# Side-chain swaps in a minibinder against the ribonuclease P protein

A helical phenylalanine marked the binding site on the ribonuclease P protein component from Gammaproteobacteria, where it formed part of a hydrophobic patch bordered by basic residues. All structures and binding effects described here were predicted computationally, and none is an experimental finding.

Target sequence: MTASNPSQALLRRTAGFPRLKRLTKAKDFGRVFANPTRSSDRYFTALSHPNTGNTARLGLTVSRRIARNAVDRNRLKRLVREVFRCQQDLPLLDFVVLANKAAPAAENRVLRDSLQRHFDILVARMD

Starting 80-residue minibinder: EEEDEDDEDDEDDEEDDIIYLYYLLYNFANIIKRANLSKEMVKKLAKALYKKAKRDYPSASSIEDFVKIFEFLVKKAKKQ

Predicted complex (target, then binder):
Amino acid sequence: MTASNPSQALLRRTAGFPRLKRLTKAKDFGRVFANPTRSSDRYFTALSHPNTGNTARLGLTVSRRIARNAVDRNRLKRLVREVFRCQQDLPLLDFVVLANKAAPAAENRVLRDSLQRHFDILVARMD
Amino acid sequence: EEEDEDDEDDEDDEEDDIIYLYYLLYNFANIIKRANLSKEMVKKLAKALYKKAKRDYPSASSIEDFVKIFEFLVKKAKKQ
């Protein structure tokens, strides 16, 4: 077991809770939703759109209509963030991930594999 | 290790539902744009969708169902 990024662990301890790579503005989600590149399966729908910033960013949503249990929604959100943080050399894309109805009942390994495939497809389709 | 950087359960839930609604609204908008529907036709179809869903599916609980029904109605109207 190796620490994946000691600098980020230090930033968490000293800077508190960074939001640098998260989409938070409604207009940023709207930009992606208007003209997305899309990859979807029974677990997730993943969307992307180029951004003008200096890093890839992630917005995610797990509607209460997809998972009524808050524990399940939080589990899915953490899995999506984990897979996103582990991607290397992402292009300057804004990503949005929405959970689908099969996701709450699926095993973590299946969900991680699904998310990895989606990120790979979206990166490949950029160029 | 602490997990409090994402520890805003109730606000996240409302925000997630709002973001999901934005996604569905943009799907409606894309259907309208590709079908070249006028604003008048959009209003008529939205009213028809609401009436049909309320009467025929009184326990319809998913806006996804409304988007799918709306898409079907638009395609049917175009392909006749």
């Amino acid at each position: 077991m190796t620490a994946s990024n000691p600098s980020q662990a230090l930033l968490r301890r000293t800077a508190g809770f960074p939001r640098l790579k998260r989409l938070t503005k409604a207009k940023d989600f709207g930009r992606v939703f208007a003209n997305p590149t899309r990859s979807s399966d029974r677990y997730f729908t993943a969307l992307s759109h180029p951004n003008t910033g200096n890093t890839a960013r992630l917005g995610l949503t797990v509607s209460r209509r997809i998972a009524r249990n808050a524990v399940d929604r939080n589990r899915l959100k953490r899995l999506v963030r984990e897979v996103f943080r582990c991607q290397q050399d992402l292009p300057l894309l804004d990503f949005v991930v929405l959970a689908n109805k099969a996701a709450p009942a699926a095993e973590n390994r299946v969900l991680r594999d699904s998310l990895q495939r989606h990120f790979d497809i979206l990166v490949a389709r950029m160029d | 290790e602490e997990e409090d950087e994402d520890d805003e359960d109730d606000e996240d839930d409302e925000e997630d539902d709002i973001i999901y609604l934005y996604y569905l609204l943009y799907n409606f908008a894309n259907i309208i744009k590709r079908a070249n529907l006028s604003k008048e036709m959009v209003k008529k179809l939205a009213k028809a969708l609401y009436k049909k869903a309320k009467r025929d599916y009184p326990s319809a609980s998913s806006i996804e169902d409304f988007v799918k029904i709306f898409e079907f109605l638009v395609k049917k109207a175009k392909k006749q």

The binder's first helix laid I19, Y22, Y23 and Y26 against that phenylalanine, target F33. Binder D6, D13, D16 and D17 formed salt bridges with target R81, R73, K77 and R64, respectively. Each trial applied swaps to the baseline, the best binder up to that point.

## Trial 1: D17→L/E64→L

Binder D17 hydrogen-bonded to target S63 and R64, while loop residue E64 grazed target K101. Predicted engagement was comparable to the baseline, which was retained. Neither leucine made steady contact. The pose shifted and binder I18 and I19 gained packing, possibly offsetting the lost polar bonds.

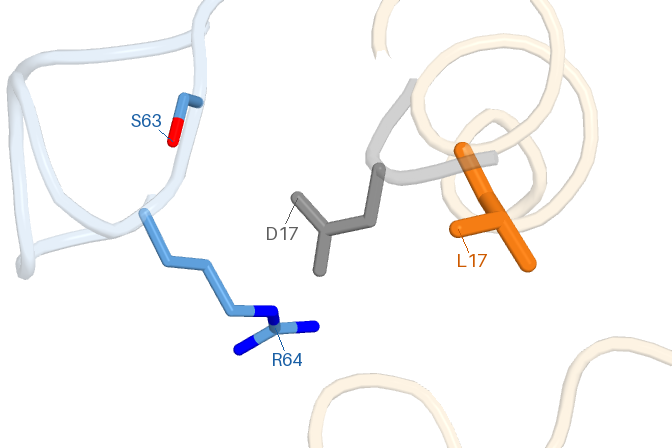
D17→L, with the old side chain in gray, the new one in orange, and target S63 and R64 in blue. In every panel, a dashed line is a polar contact in that particular model; some don't hold up in repeat predictions, and the text doesn't count them.

## Trial 2: D6→L/S62→N

Both swaps lay in binder loops, where D6 paired with target R81 and S62 had no regular partner. The computed consequence was preserved binding, and neither was adopted. L6 only brushed target N74, but binder D12 took over the bridge to R81, suggesting that the acidic loop had charges to spare.

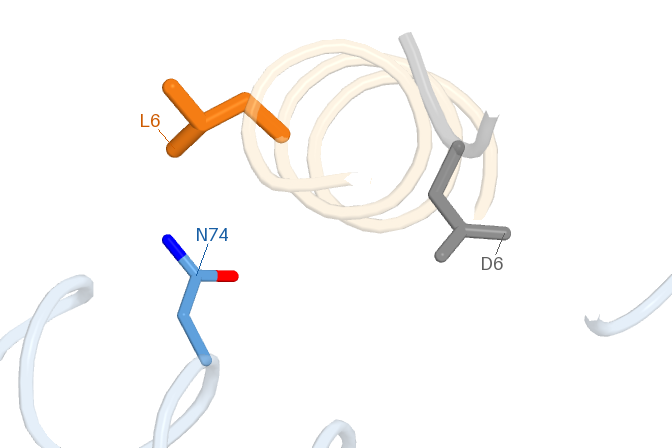
D6→L near target N74, with the old binder laid onto the new pose.

## Trial 3: D4→I/D16→R

Binder loop residue D4 had no lasting contact, whereas helical D16 met target T61 and K77. The variant was predicted to associate as readily as the baseline, which stood. R16 sat near like charges on target R64, R73 and K77, yet kept the packing and backbone hydrogen bond with T61, which may have cushioned the charge reversal.

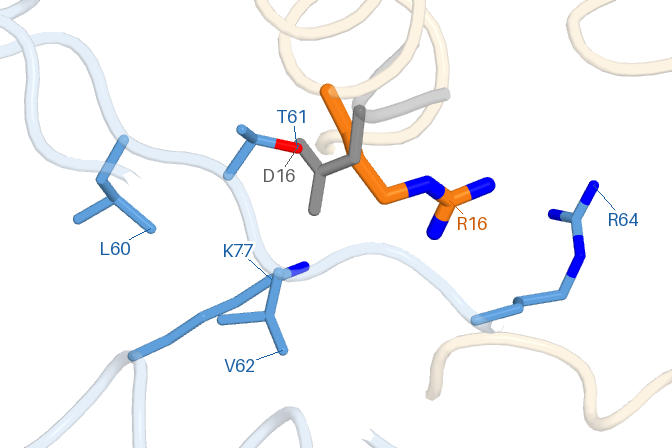
D16→R with target T61, R64 and K77.

## Trial 4: D13→A/Y23→A

In the binder's first helix, D13 touched target R64 and R73, and Y23 rested on target F33, L47 and L98. Predicted affinity was about level, leaving the baseline in place. A13 lost its partners, but A23 still reached F33 and L98 in a shifted pose. New packing, including binder I18 on target F29, may have compensated.

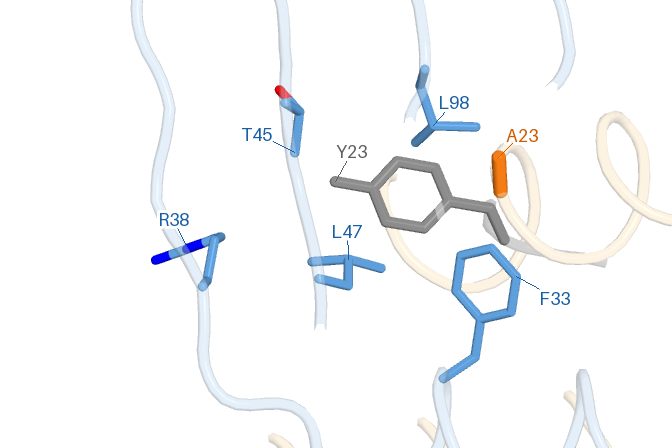
Y23→A with target F33, L47 and L98.

## Trial 5: D12→G/I19→P

Binder loop residue D12 had no steady partner, while I19 nestled against target F29, F33 and T61. In the modelled complex, the variant bound less favorably than the baseline and was discarded. No reliable pose emerged. Proline probably distorted the helix at a hydrophobic contact, although the glycine's effect was not separated.

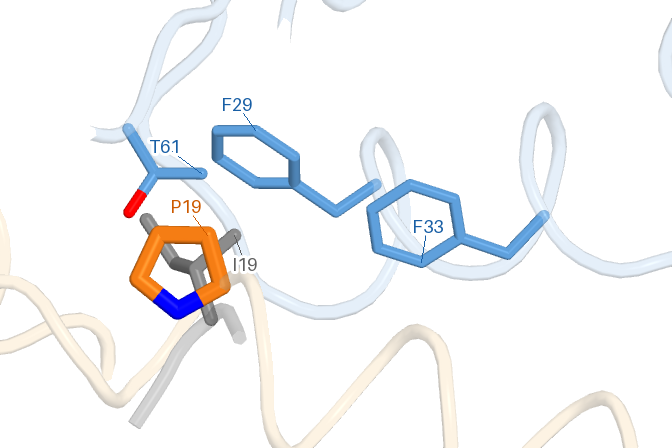
I19→P with target F29, F33 and T61.

## Trial 6: I19→W/E64→Q

These swaps replaced binder I19 on the hydrophobic patch and E64 at the fringe near target K101. The variant was expected to bind less avidly than the baseline and was dropped. Its placement was uncertain, but tryptophan may have been too bulky for the space isoleucine occupied.

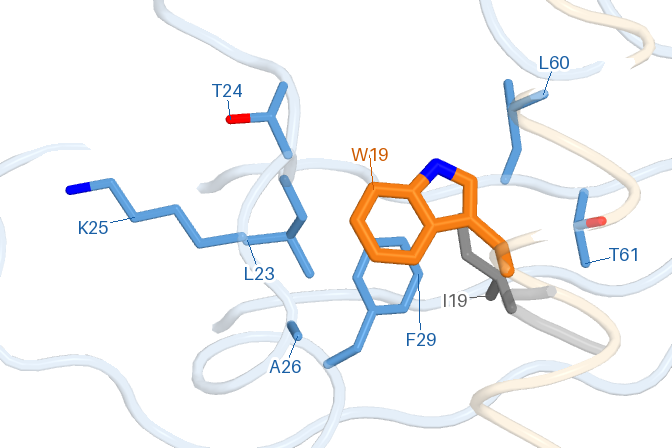
I19→W with target A26, F29, L60 and T61.

## Trial 7: E8→K/D16→H

Binder loop residue E8 skimmed target R19, and D16 engaged target T61 and K77. Modelled engagement resembled that of the baseline, which remained. K8 made no steady contact. H16 packed against target L60, T61 and K77 and hydrogen-bonded to K77 and the L60 backbone, plausibly replacing the salt bridge.

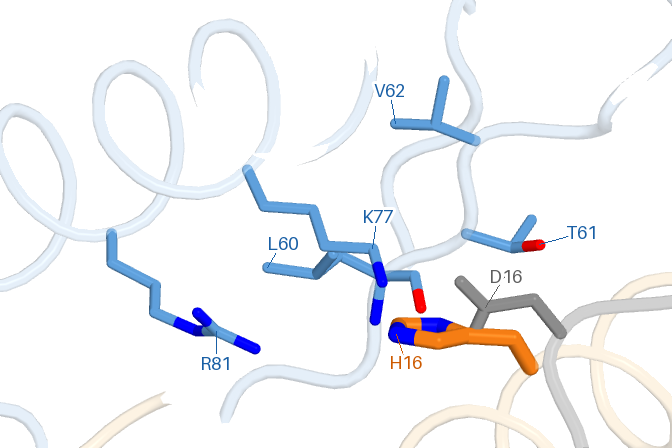
D16→H with target L60, T61 and K77.

## Trial 8: E14→Q/D16→P

Early in the binder's first helix, E14 lightly touched target R64, and D16 bonded to target T61 and K77. The predicted consequence was weakened binding, so the pair was rejected. The complex could not be modelled confidently. Proline may have disturbed the backbone hydrogen bond with T61 that aspartate, arginine and histidine had all maintained.

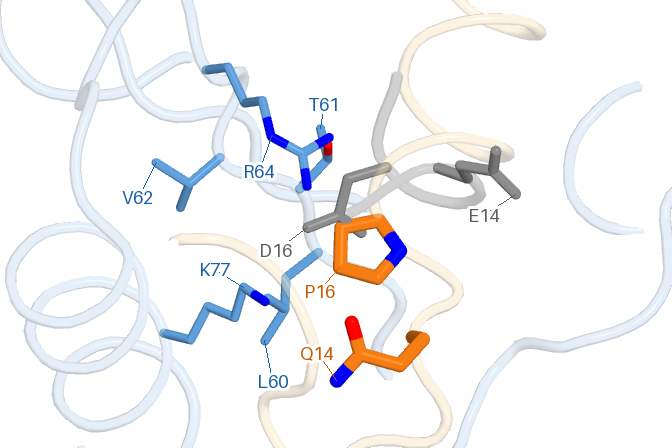
E14→Q/D16→P with target T61, R64 and K77.

## Trial 9: E8→D/N27→L

Binder E8 and first-helix N27 made only glancing contact with target R19 and R38, respectively. The variant was computed to associate about as readily as the baseline and was not kept. Although the pose moved, neither new residue held a contact, consistent with peripheral roles in this design.

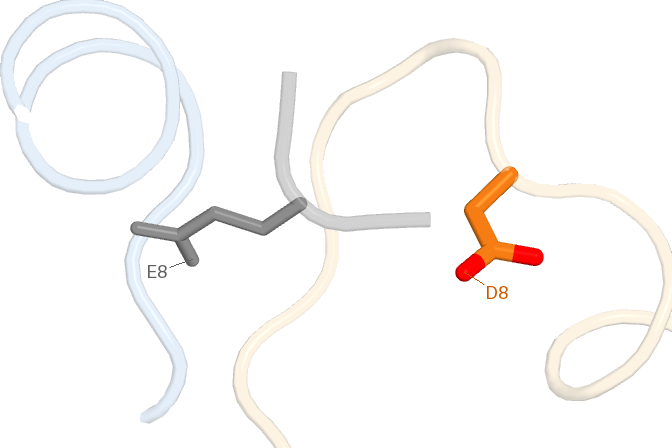
E8→D, with the old binder laid onto the new pose and no target residue near enough to draw.

## Trial 10: Y26→L/S61→G

Binder Y26 covered target G30, F33 and A34, while loop residue S61 barely reached target R65. Predicted affinity fell, and the baseline stood. There was no dependable pose to inspect. Leucine may have covered the target helix less well than a flat ring, though glycine could also have loosened the binder loop.

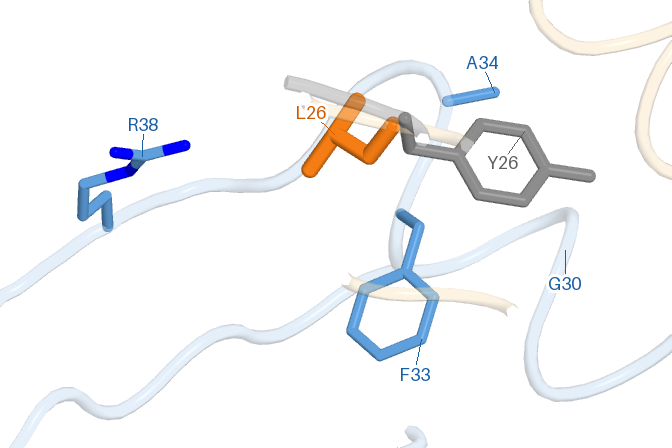
Y26→L with target G30, F33, A34 and R38.

## Trial 11: D6→E/D16→M

Binder D6 and D16 formed salt bridges with target R81 and K77, respectively. The modelled variant bound less favorably than the baseline and was set aside. Its contacts were unresolved. Because D6→E conserved charge, methionine was the likelier cause, perhaps because it lacked the polar groups of the residues tolerated at position 16.

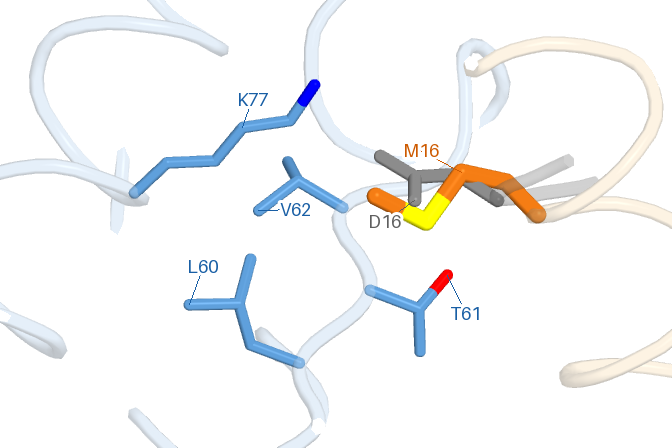
D16→M with target L60, T61, V62 and K77.

## Trial 12: D13→G/Y23→I

Binder D13 met target R64 and R73, and Y23 lay across target F33, L47 and L98. This binder was expected to bind less avidly than the baseline and was not retained. No trustworthy pose resulted. Glycine and β-branched isoleucine both favor helices less than alanine, which might explain the difference from trial 4.

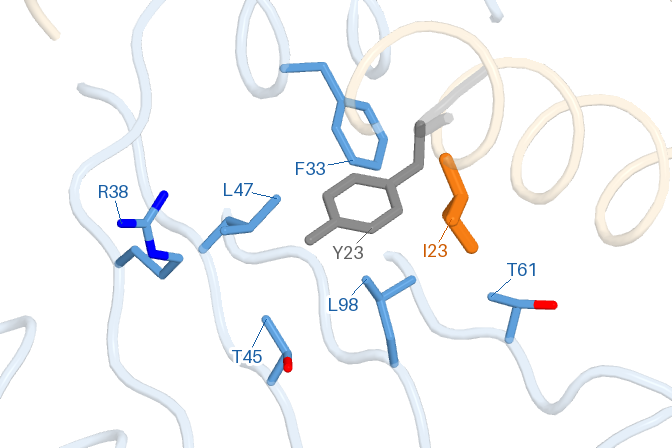
Y23→I with target F33, L47 and L98.

## Trial 13: E3→D/Y23→A

Binder E3, in the acidic loop, had no stable contact, while Y23 sat on the patch around target F33. Predicted engagement was reduced, and the baseline was kept. No pose was firm enough to explain why. Since Y23→A had been tolerated in trial 4, its effect may have depended on the accompanying swap.

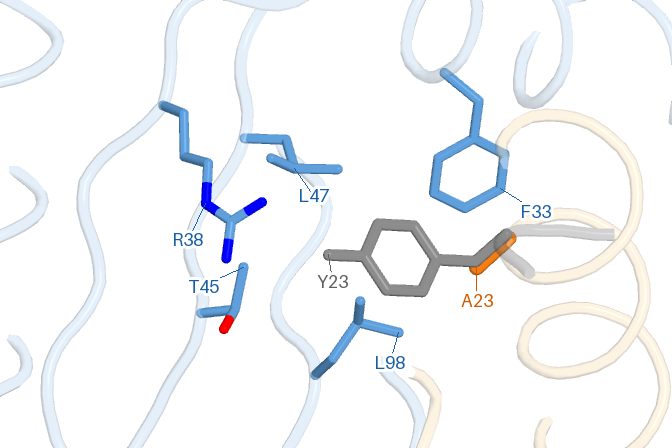
Y23→A with target F33, T45, L47 and L98.

## Trial 14: D13→A/D17→E

Binder D13 contacted target R64 and R73, and D17 contacted target S63 and R64. The swaps preserved predicted binding without displacing the baseline. A13 only grazed the arginines, while E17 kept the hydrogen bonds to S63 and the R64 backbone but lost the salt bridge. Neither original ion pair appeared essential.

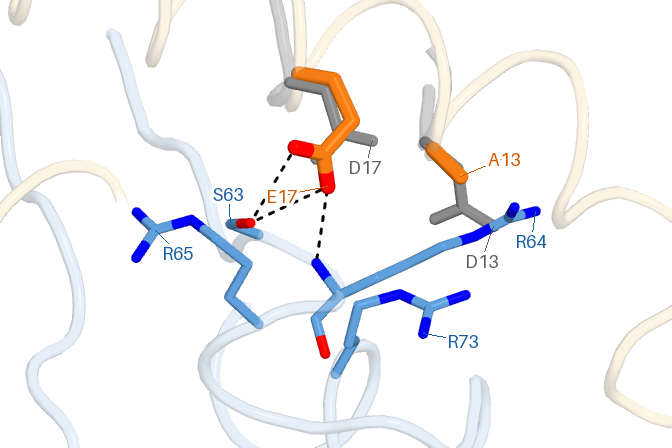
D13→A/D17→E with target S63, R64 and R73.

## Trial 15: Y23→H/N27→F

Binder Y23 leaned on target F33, L47 and L98, and N27, a helical turn away, brushed target R38. The variant was predicted to associate less readily than the baseline and was dropped. Its position remained uncertain. Histidine may have suited the hydrophobic patch poorly, or phenylalanine may have crowded its edge.

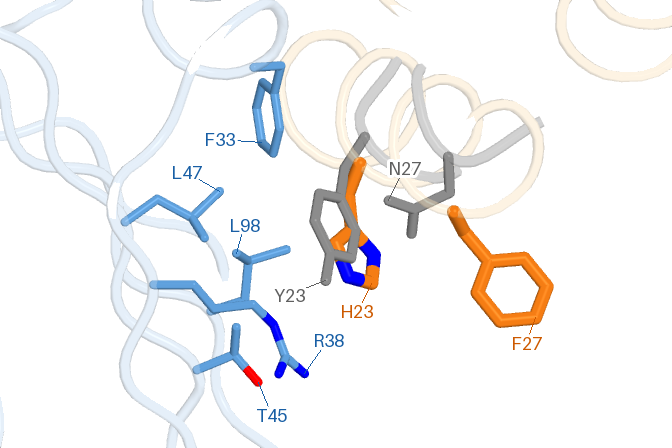
Y23→H/N27→F with target F33, R38, L47 and L98.

## Trial 16: Y23→A/Y26→Q

Binder Y23 and Y26 both pressed against target F33. Computed affinity went down, and the swaps were discarded. No confident structure was obtained. Removing both rings probably stripped too much packing from F33, and the result agreed with trial 10 in suggesting a role for Y26.

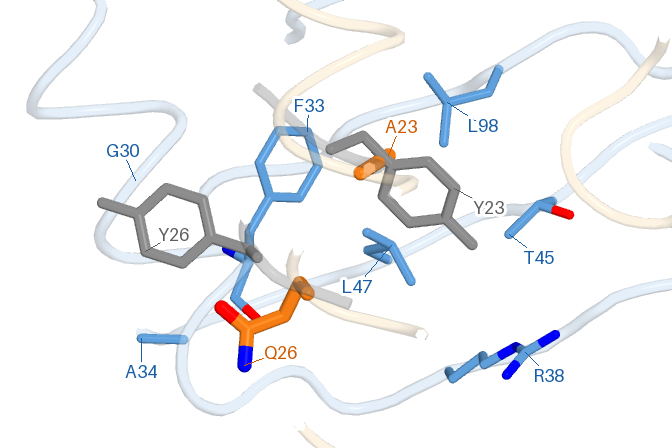
Y23→A/Y26→Q with target G30, F33, A34 and L98.

## Trial 17: Y20→L/V67→D

Binder Y20, in the first helix, touched target S63 and L98, while V67, in the third, had no steady target contact. In the modelled complex, the variant bound more favorably and became the new baseline.

L20 packed against target T61 and S63, and D67 stayed out of steady contact. As the pose shifted, binder E15 paired with target R22 and binder I18 met target A26 and F29, while binder D13 lost its bridge to target R73. The smaller leucine may have let the helix reseat, but neither swap was tested alone.

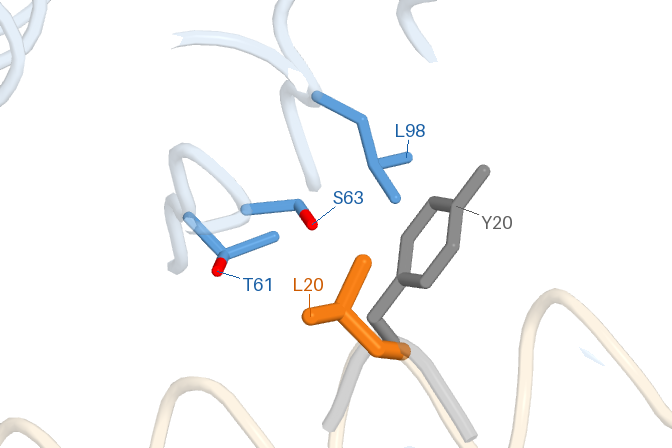
Y20→L with target T61, S63 and L98.

## Trial 18: D13→E/Y23→A

In the new baseline, binder D13 only skimmed target R64, and Y23 lay against target F33, T45 and L98. The variant was expected to bind far more avidly than that baseline, and both swaps were carried forward.

E13 remained marginal, A23 retained contact with F33, and the shifted pose brought binder K76 onto target A34. With leucine at position 20, a small residue at 23 may have allowed the third helix to approach. A contribution from E13 could not be excluded, and the contacts alone did not explain so large a gain.

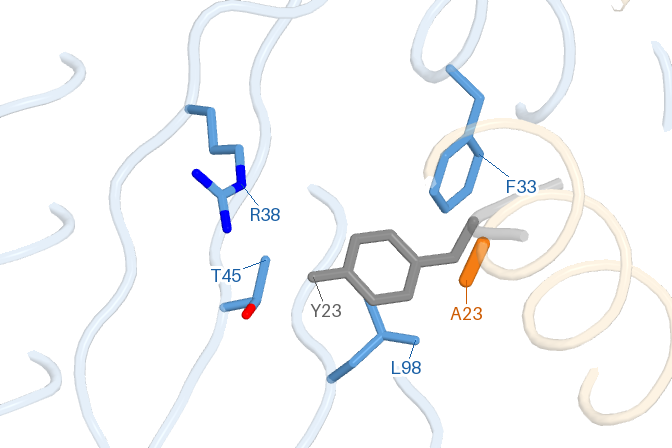
Y23→A with target F33, R38, T45 and L98.

## The final design and the target's preferences

The best design carried D13→E/Y20→L/Y23→A/V67→D. It was predicted to bind far better than the start, with a confidently modelled interface.

Final sequence: EEEDEDDEDDEDEEEDDIILLYALLYNFANIIKRANLSKEMVKKLAKALYKKAKRDYPSASSIEDFDKIFEFLVKKAKKQ

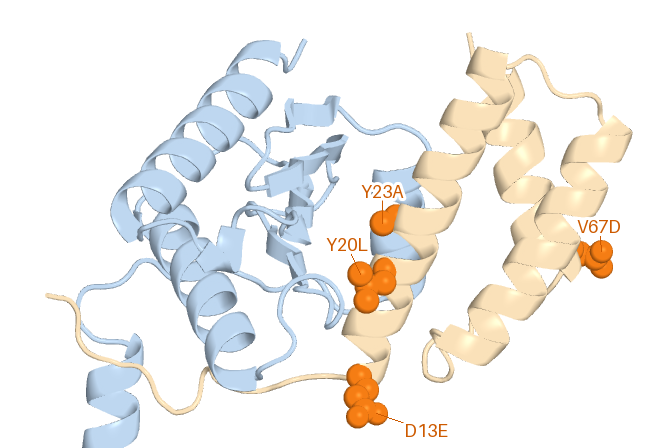
The final complex, with the target in pale blue, the binder in pale orange and the side chains that differ from the start as orange spheres.

The predictions favored a hydrophobic helix face over target F29 and F33. Binder I19 sat at its center and also reached target G59, L60, T61 and L98. Binder I18, Y22 and Y26 surrounded it, while F72 and K76 added packing on target A34. Leucine at binder position 20 with alanine at 23 was the preferred combination, although that alanine brought no gain in designs retaining Y20 and V67.

Around this core, the predictions favored acidic residues facing the basic rim. Binder E8, D9 and E11 paired with target R85, R78 and R73, respectively, and binder D10 and E15 with target R22. Binder position 16 accepted polar side chains that kept contact with target T61, and individual salt bridges were often dispensable.

Because all swaps came in pairs, the liabilities remain inferences. The predictions disfavored binders with proline at 16 or 19, methionine at 16, tryptophan at 19, isoleucine or histidine at 23, or leucine or glutamine in place of the aromatic ring at 26.